The target is a bacterial protein containing a DUF7718 domain. The site considered here runs from a loop rich in aromatic residues onto the neighboring helix, where hydrophobic side chains are interspersed with polar and charged ones.

Target sequence: MKKDISFLYSLSSDLNDRLRVTATKKKGEISSFVVQYEAMIKDEWYGIVRYDTRHGFAHKDIIHANGRKDKQPLYFPNYSLAFTFAINDIKTLWRWYRYGYEKEMGVHE

The binder is a 67-residue minibinder that lays two helices across this surface.

Starting sequence: MTRAEKLKELIKAFLKFSELAIKIFDLMQELAEKNPESRKALDRFKEGYKSMKAAFQEFVKKELKKQ

Predicted structure:
Amino acid sequence: MKKDISFLYSLSSDLNDRLRVTATKKKGEISSFVVQYEAMIKDEWYGIVRYDTRHGFAHKDIIHANGRKDKQPLYFPNYSLAFTFAINDIKTLWRWYRYGYEKEMGVHE
Amino acid sequence: MTRAEKLKELIKAFLKFSELAIKIFDLMQELAEKNPESRKALDRFKEGYKSMKAAFQEFVKKELKKQ
């Protein structure tokens, strides 16, 4: 049996920071996911950190302001553990990721 | 408990800790907004947390390669 999960979760009270989550479950196990931190900066939404399983393994992309991506593999015995790790990382560190992206854009203060 | 089961239990324990860390970071951020002296300690805490997670990933990587 296949089940799709899709939601947005607000990370900040001004609603300028959100977690986008999609996942597919097959037979009770996560078979794929995307977990992305998005930030509203100067009236546009930017994807800043993306965890996904697109290439057959769980990995983290740090998306830079110039569009370049740094890809890091994640090491877990299954996607369910990687999925939880990804959500918790963004919930703890989104302010750090936002600050770094803004600095690359040249947005100050 | 098998080696694989111990590794899964370790990871589950770390993930439970990381869920608690969400509240810790939120509270530290709120407190530091009213106290600039706390800001440096918060920045150091964030750096330590990032380093700890990287080390944890390396540990899991090494354990997964021991088949």

Nothing here has been tested at the bench: the structures and all effects on binding are computed predictions.

The target's loop presents Y75, F76 and P77, and its helical surface stretches from L81 to Y97. Below, residues numbered above 67 belong to the target, and the rest to the binder unless stated otherwise. Each round modifies the baseline, the best design so far, and is compared with it.

## Round 1: Q57I

Q57, on the binder's second helix, hydrogen-bonds to the backbone of Y75 and rests against Y75 and F76. Substituting isoleucine is predicted to impair binding severely. I57 contacts F85 instead of the loop, and V60 also loses touch with Y75. An isoleucine side chain cannot form hydrogen bonds, so the substitution probably removes an anchor on the loop.

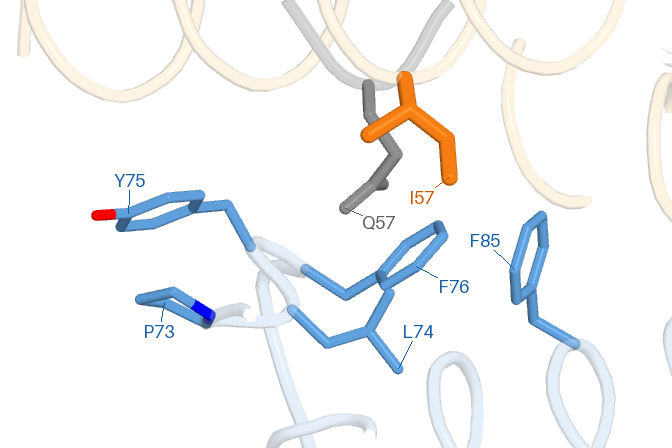
Q57I, with the old side chain in gray, the new one in orange, and target residues including Y75, F76 and F85 in blue. Throughout, dashed lines are the polar contacts of just the one model drawn; the text goes by what most predictions agree on, which may be fewer bonds.

## Round 2: D26M

On the first helix, D26 forms a salt bridge with the target's R95. With methionine there, predicted affinity is much lower. M26 finds no lasting partner, and Y49 slips off L93. The likely cost is leaving the arginine without its polar counterpart.

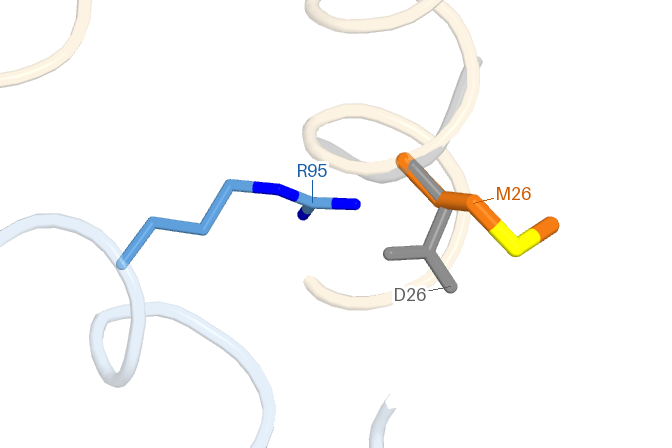
D26M beside the target's R95.

## Round 3: E19K+F25A

Both positions lie on the first helix, where E19 only grazes T84 and N88 while F25 sits against T92 and L93. The pair is expected to reduce affinity sharply. A25 contacts W96 instead, L15 loses its backbone hydrogen bond to N88, and K53 ends up near the target's K60, another positive charge. Lost hydrophobic bulk may be responsible, but the charge reversal at 19 could also contribute.

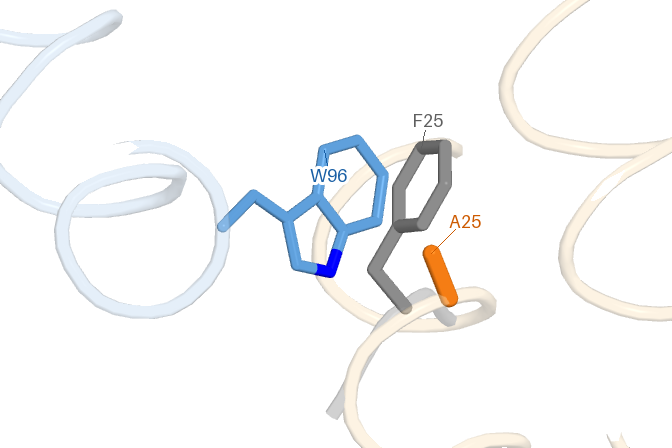
F25A near the target's W96, with the old binder superimposed on the new pose.

## Round 4: A21S+K61D

A21 on the first helix lightly brushes T92, and K61 on the second lies against Y75. Together, these substitutions are predicted to impair binding. S21 and D61 keep the same partners, so the contacts offer no clear explanation.

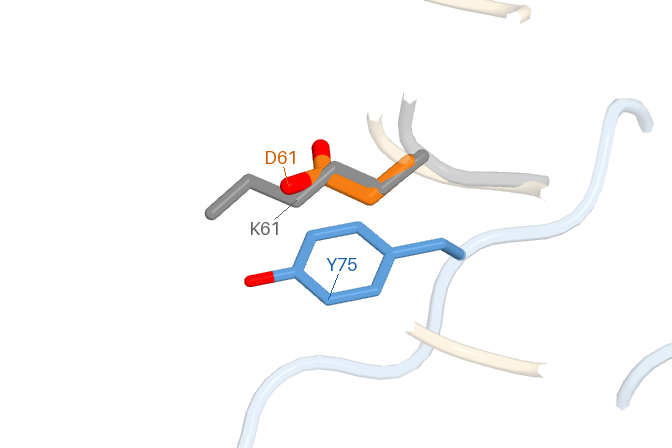
K61D next to the target's Y75.

## Round 5: K61V

This time K61, the neighbor of Y75, changes alone. Predicted affinity is lower with valine. V61 still touches Y75, but Q57 gives up its hydrogen bond and its packing on the loop, contacting F85 instead. A short, branched side chain at 61 may unsettle the arrangement that holds Q57 in place.

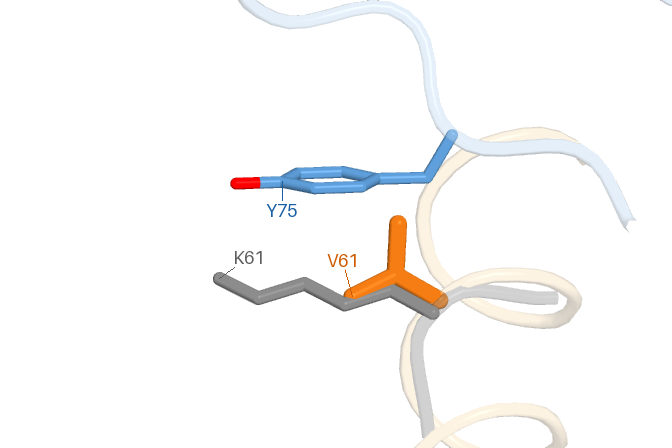
K61V and the target's Y75.

## Round 6: Q57M

Methionine replaces the glutamine that touches F76 and hydrogen-bonds to the Y75 backbone. The substitution is expected to reduce affinity, though less than isoleucine does. M57 likewise settles against F85, and V60 again parts from Y75. A flexible, unbranched chain may fit more easily, but it cannot supply the amide's hydrogen bond.

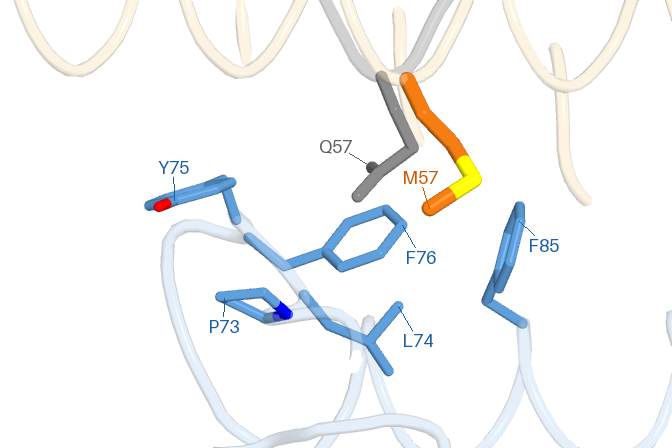
Q57M with target residues P73 through F76 and F85.

## Round 7: Q57F+K61S

Q57 and K61, one helical turn apart, both contact Y75, with Q57 also bonding to its backbone. Predicted affinity is far lower when they become phenylalanine and serine. The binder cannot be placed reliably on the target, so there are no new contacts to interpret. Losing the glutamine is a plausible cause, given rounds 1 and 6.

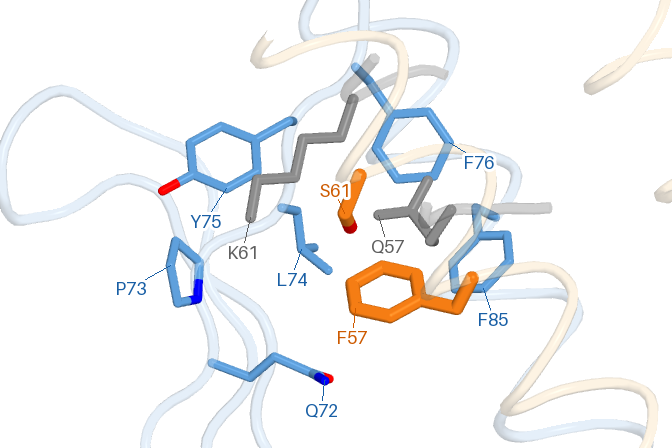
Q57F+K61S with target residues including Y75, F76 and F85.

## Round 8: F25L+Q29M

Toward the end of the first helix, F25 covers T92 and L93, and Q29 leans on R95. This combination is predicted to impair binding. L25 keeps T92 but trades L93 for W96, while M29 touches both R95 and W96. Meanwhile, K50 loses its contact with W96. The new packing around the tryptophan may not repay what it displaces, though neither substitution can be singled out.

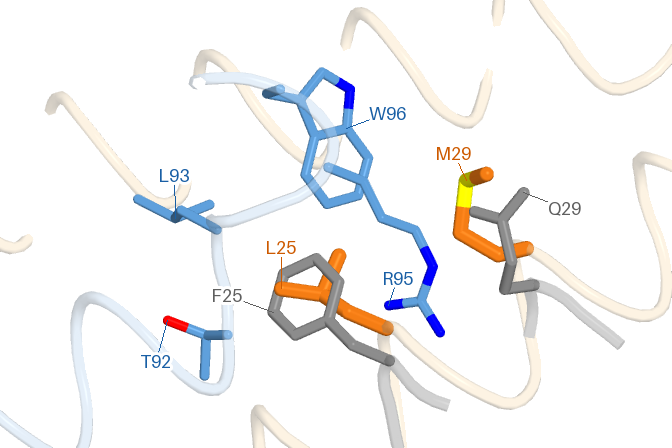
F25L+Q29M among the target's T92, L93, R95 and W96.

## Round 9: Y49F+L64R

These second-helix residues face opposite ends of the site: Y49 meets T92 and L93, and L64 nestles against Y75, F76 and P77. Changing both is expected to reduce affinity greatly.

F49 retains only T92. R64 touches only Y75 and hydrogen-bonds to its backbone, while Q57 loses that bond and S18 loses its own to N88. New hydrogen bonds from E47 to W96 and from K53 to T92 apparently do not compensate. One reading is that arginine both displaces Q57 and covers the hydrophobic loop poorly, although the missing hydroxyl at 49 may matter too.

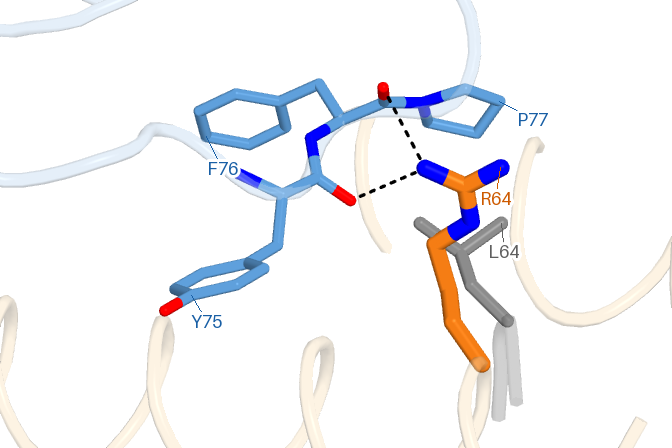
L64R at the target's Y75, F76 and P77.

## Round 10: S18Q

S18, midway along the first helix, touches N88 and hydrogen-bonds to it. Glutamine here is predicted to improve binding, and S18Q joins the baseline.

Q18 lacks that hydrogen bond but reaches both F85 and N88, and Y49 gains a hydrogen bond to T92. The longer side chain probably fills the interface better, enough to outweigh L15 leaving L81 and K53 approaching the target's like-charged K60.

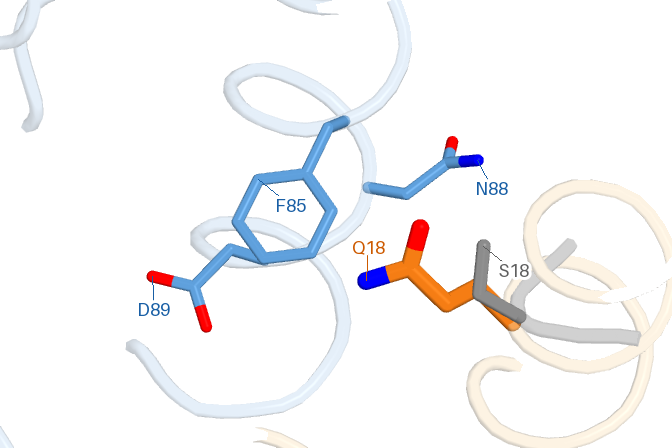
S18Q with the target's F85, N88 and D89.

## Round 11: E19T

E19 sits at the rim of the interface, just skimming N88. Threonine leaves predicted affinity essentially unchanged, so the baseline keeps E19. T19 makes the same glancing contact, and Y49 loses its hydrogen bond to T92, which suggests that neither that bond nor the glutamate's charge contributes much.

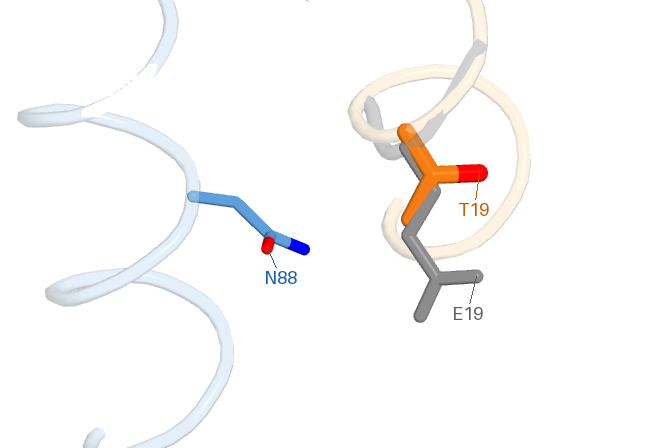
E19T near the target's N88.

## Round 12: F25V+Q29N

In the current baseline, F25 rests on T92 and Q29 on R95. Shortening both is expected to enhance affinity, and the pair is carried forward. V25 and N29 keep those same partners, while the bond from Y49 to T92 disappears. These contacts do not explain the gain. Compared with round 8, the result hints that this corner suits a more compact pair.

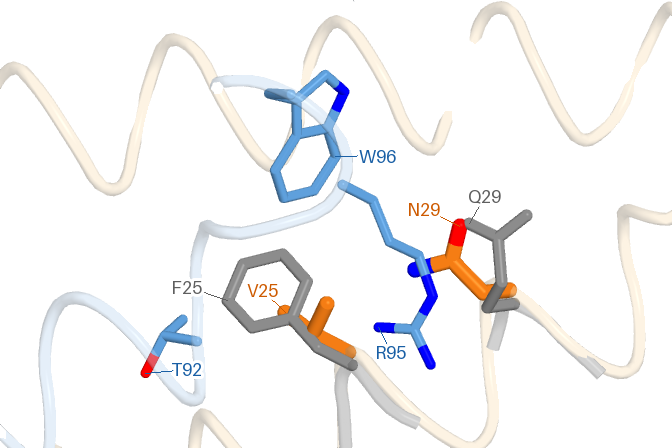
F25V+Q29N alongside the target's T92, R95 and W96.

## Round 13: A21L+K46V

A21 scarcely reaches T92, while K46, on the second helix, lies against W96. Predicted affinity is higher with leucine and valine in their places, and both enter the baseline.

L21 now makes full contact with T92, and V46 stays against W96. In addition, Y49 hydrogen-bonds to D89 and K50 picks up L93. Leucine plausibly fills a gap, and valine offers the tryptophan ring an uncharged surface, but their contributions cannot be separated.

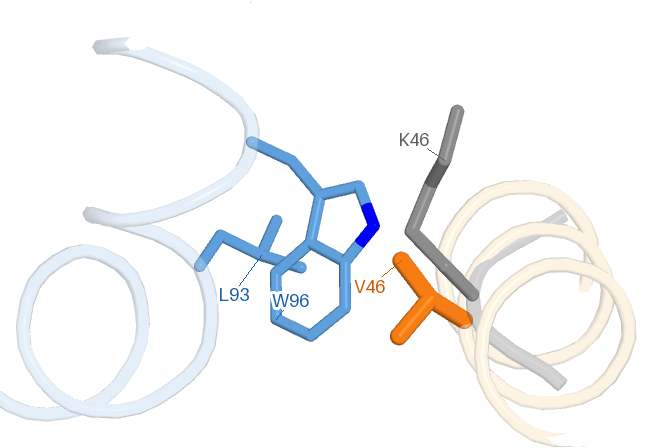
K46V with the target's L93 and W96.

## Round 14: L15Y+D26M

On the first helix, L15 contacts T84 and F85 and makes a backbone hydrogen bond to N88, while D26 pairs with R95. The double substitution is predicted to impair binding.

Y15 adds packing against L81 and a hydrogen bond to its backbone but drops the bond to N88, and M26 hardly meets R95. Among other shifts, Q18 leaves F85, I22 leaves N88, and Y49 loses its bond to D89. Round 2 makes the broken salt bridge a suspect, though tyrosine may share the blame.

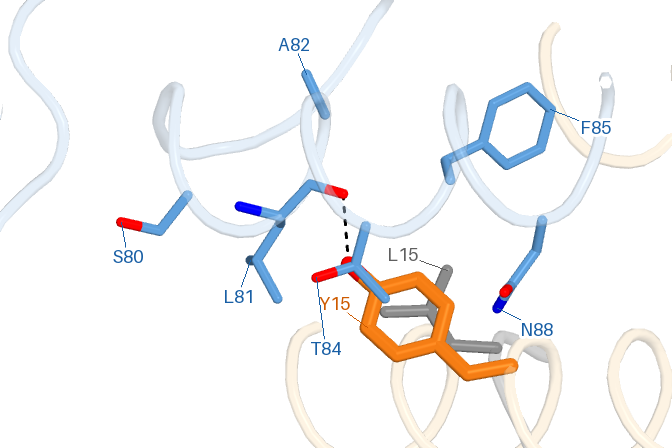
L15Y amid target residues including L81, T84, F85 and N88.

## Round 15: I11A+D26N

I11, early in the first helix, touches F76, P77 and L81, and D26 holds the salt bridge to R95. Predicted affinity is about the same with both replaced, and the baseline stands.

A11 keeps F76 and L81, and N26 hydrogen-bonds to R95. Elsewhere, gains may offset losses: L7 reaches P77 as L64 leaves it, and L15 regains L81 while losing its bond to N88. A neutral polar partner may be enough for R95, at least in this combination.

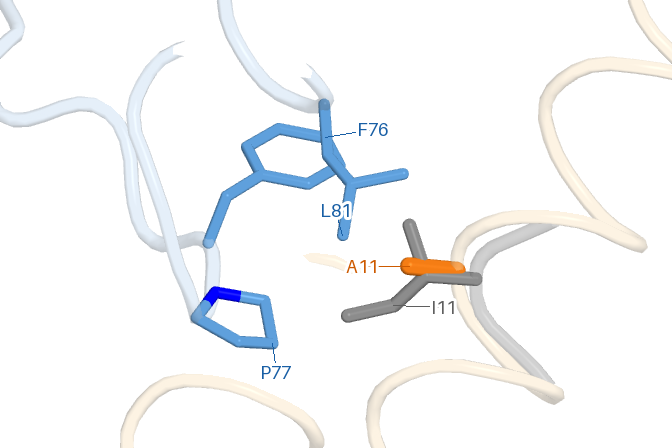
I11A facing the target's F76, P77 and L81.

## Round 16: K16A+N29Q

K16, on the first helix, has no persistent contact with the target, and N29 lies against R95. These substitutions are expected to make little difference to affinity and are not kept. A16 stays out of the interface, and Q29 still meets R95. Either amide seems acceptable at 29, which points tentatively to F25V as the more important change in round 12.

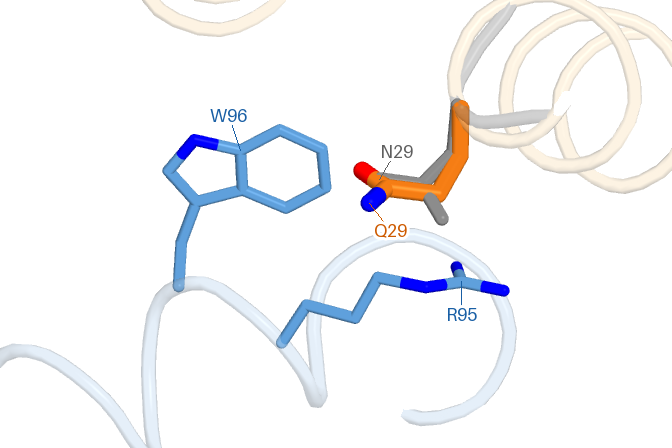
N29Q beside the target's R95 and W96.

## Round 17: L15Y

Here tyrosine alone replaces L15, which sits on T84 and F85 and bonds through its backbone to N88. Predicted affinity is lower. As in round 14, Y15 keeps T84 and F85, adds L81 and bonds to that residue's backbone instead of N88. Q18 again exchanges its F85 contact for a hydrogen bond to N88. The bulky ring may disturb packing around F85, at a cost the new bonds do not cover.

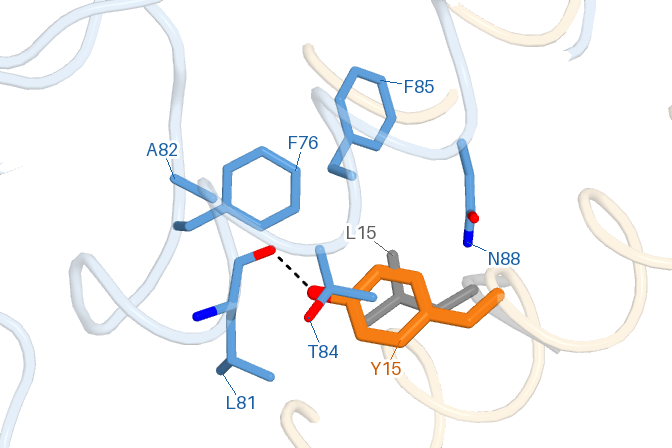
L15Y with target residues including F76, L81, T84, F85 and N88.

## Round 18: Y49R+V60D

Y49 hydrogen-bonds to D89 and lies across T92 and L93, while V60, farther along the second helix, touches Y75. Introducing charges at both positions is predicted to impair binding heavily.

R49 keeps T92 and L93 and forms a salt bridge with D89. D60, however, only brushes Y75 and F76, and Q57 loses its hydrogen bond to the loop. A carboxylate beside those aromatic rings is the likelier problem, though neither substitution is tested alone.

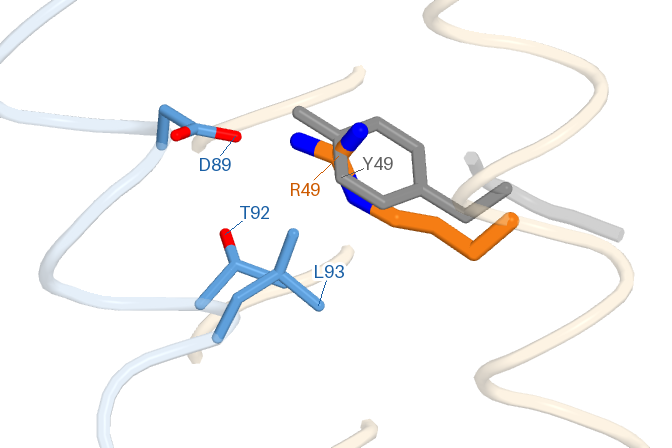
Y49R with the target's D89, T92 and L93.

## What the target wants

The best design of the series carries S18Q+A21L+F25V+Q29N+K46V. Its predicted affinity is far higher than that of the starting design, and its interface is modelled with confidence.

Final sequence: MTRAEKLKELIKAFLKFQELLIKIVDLMNELAEKNPESRKALDRFVEGYKSMKAAFQEFVKKELKKQ

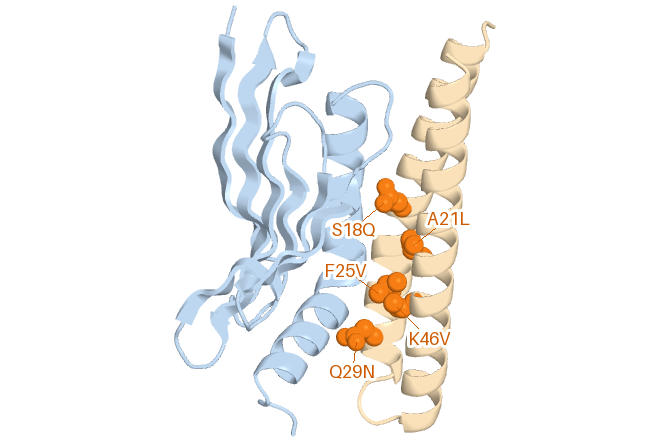
The final complex, with the target in pale blue, the binder in pale orange, and side chains that differ from the start as orange spheres.

At the target's loop, the predictions favor glutamine at binder position 57, hydrogen-bonded to the Y75 backbone and supported by the nonpolar surfaces of V60, L64 and the long stem of K61. Every variant that loses this bond has lower predicted affinity, even when Q57 itself is unchanged.

Along the target's helix, they favor F14, L15 and the longer polar Q18 around F85, with aliphatic L21 and I22 against T92. Y49 and K53 give D89 a hydrogen bond and a salt bridge. In the final model, W96 is surrounded by the aliphatic V25, L42 and V46 and hydrogen-bonds to D43. R95 appears to want a polar partner at 26, aspartate or possibly asparagine, with either amide at 29. Positions 11, 16 and 19 look more forgiving.

The predictions argue against hydrophobic replacements at 57, methionine at 26, tyrosine at 15 and valine at 61. Aspartate at 60 and arginine at 64 also look unfavorable, although that evidence comes from paired substitutions. Overall, they favor snug packing along the target's helix that leaves the contacts with the Y75 backbone and R95 intact.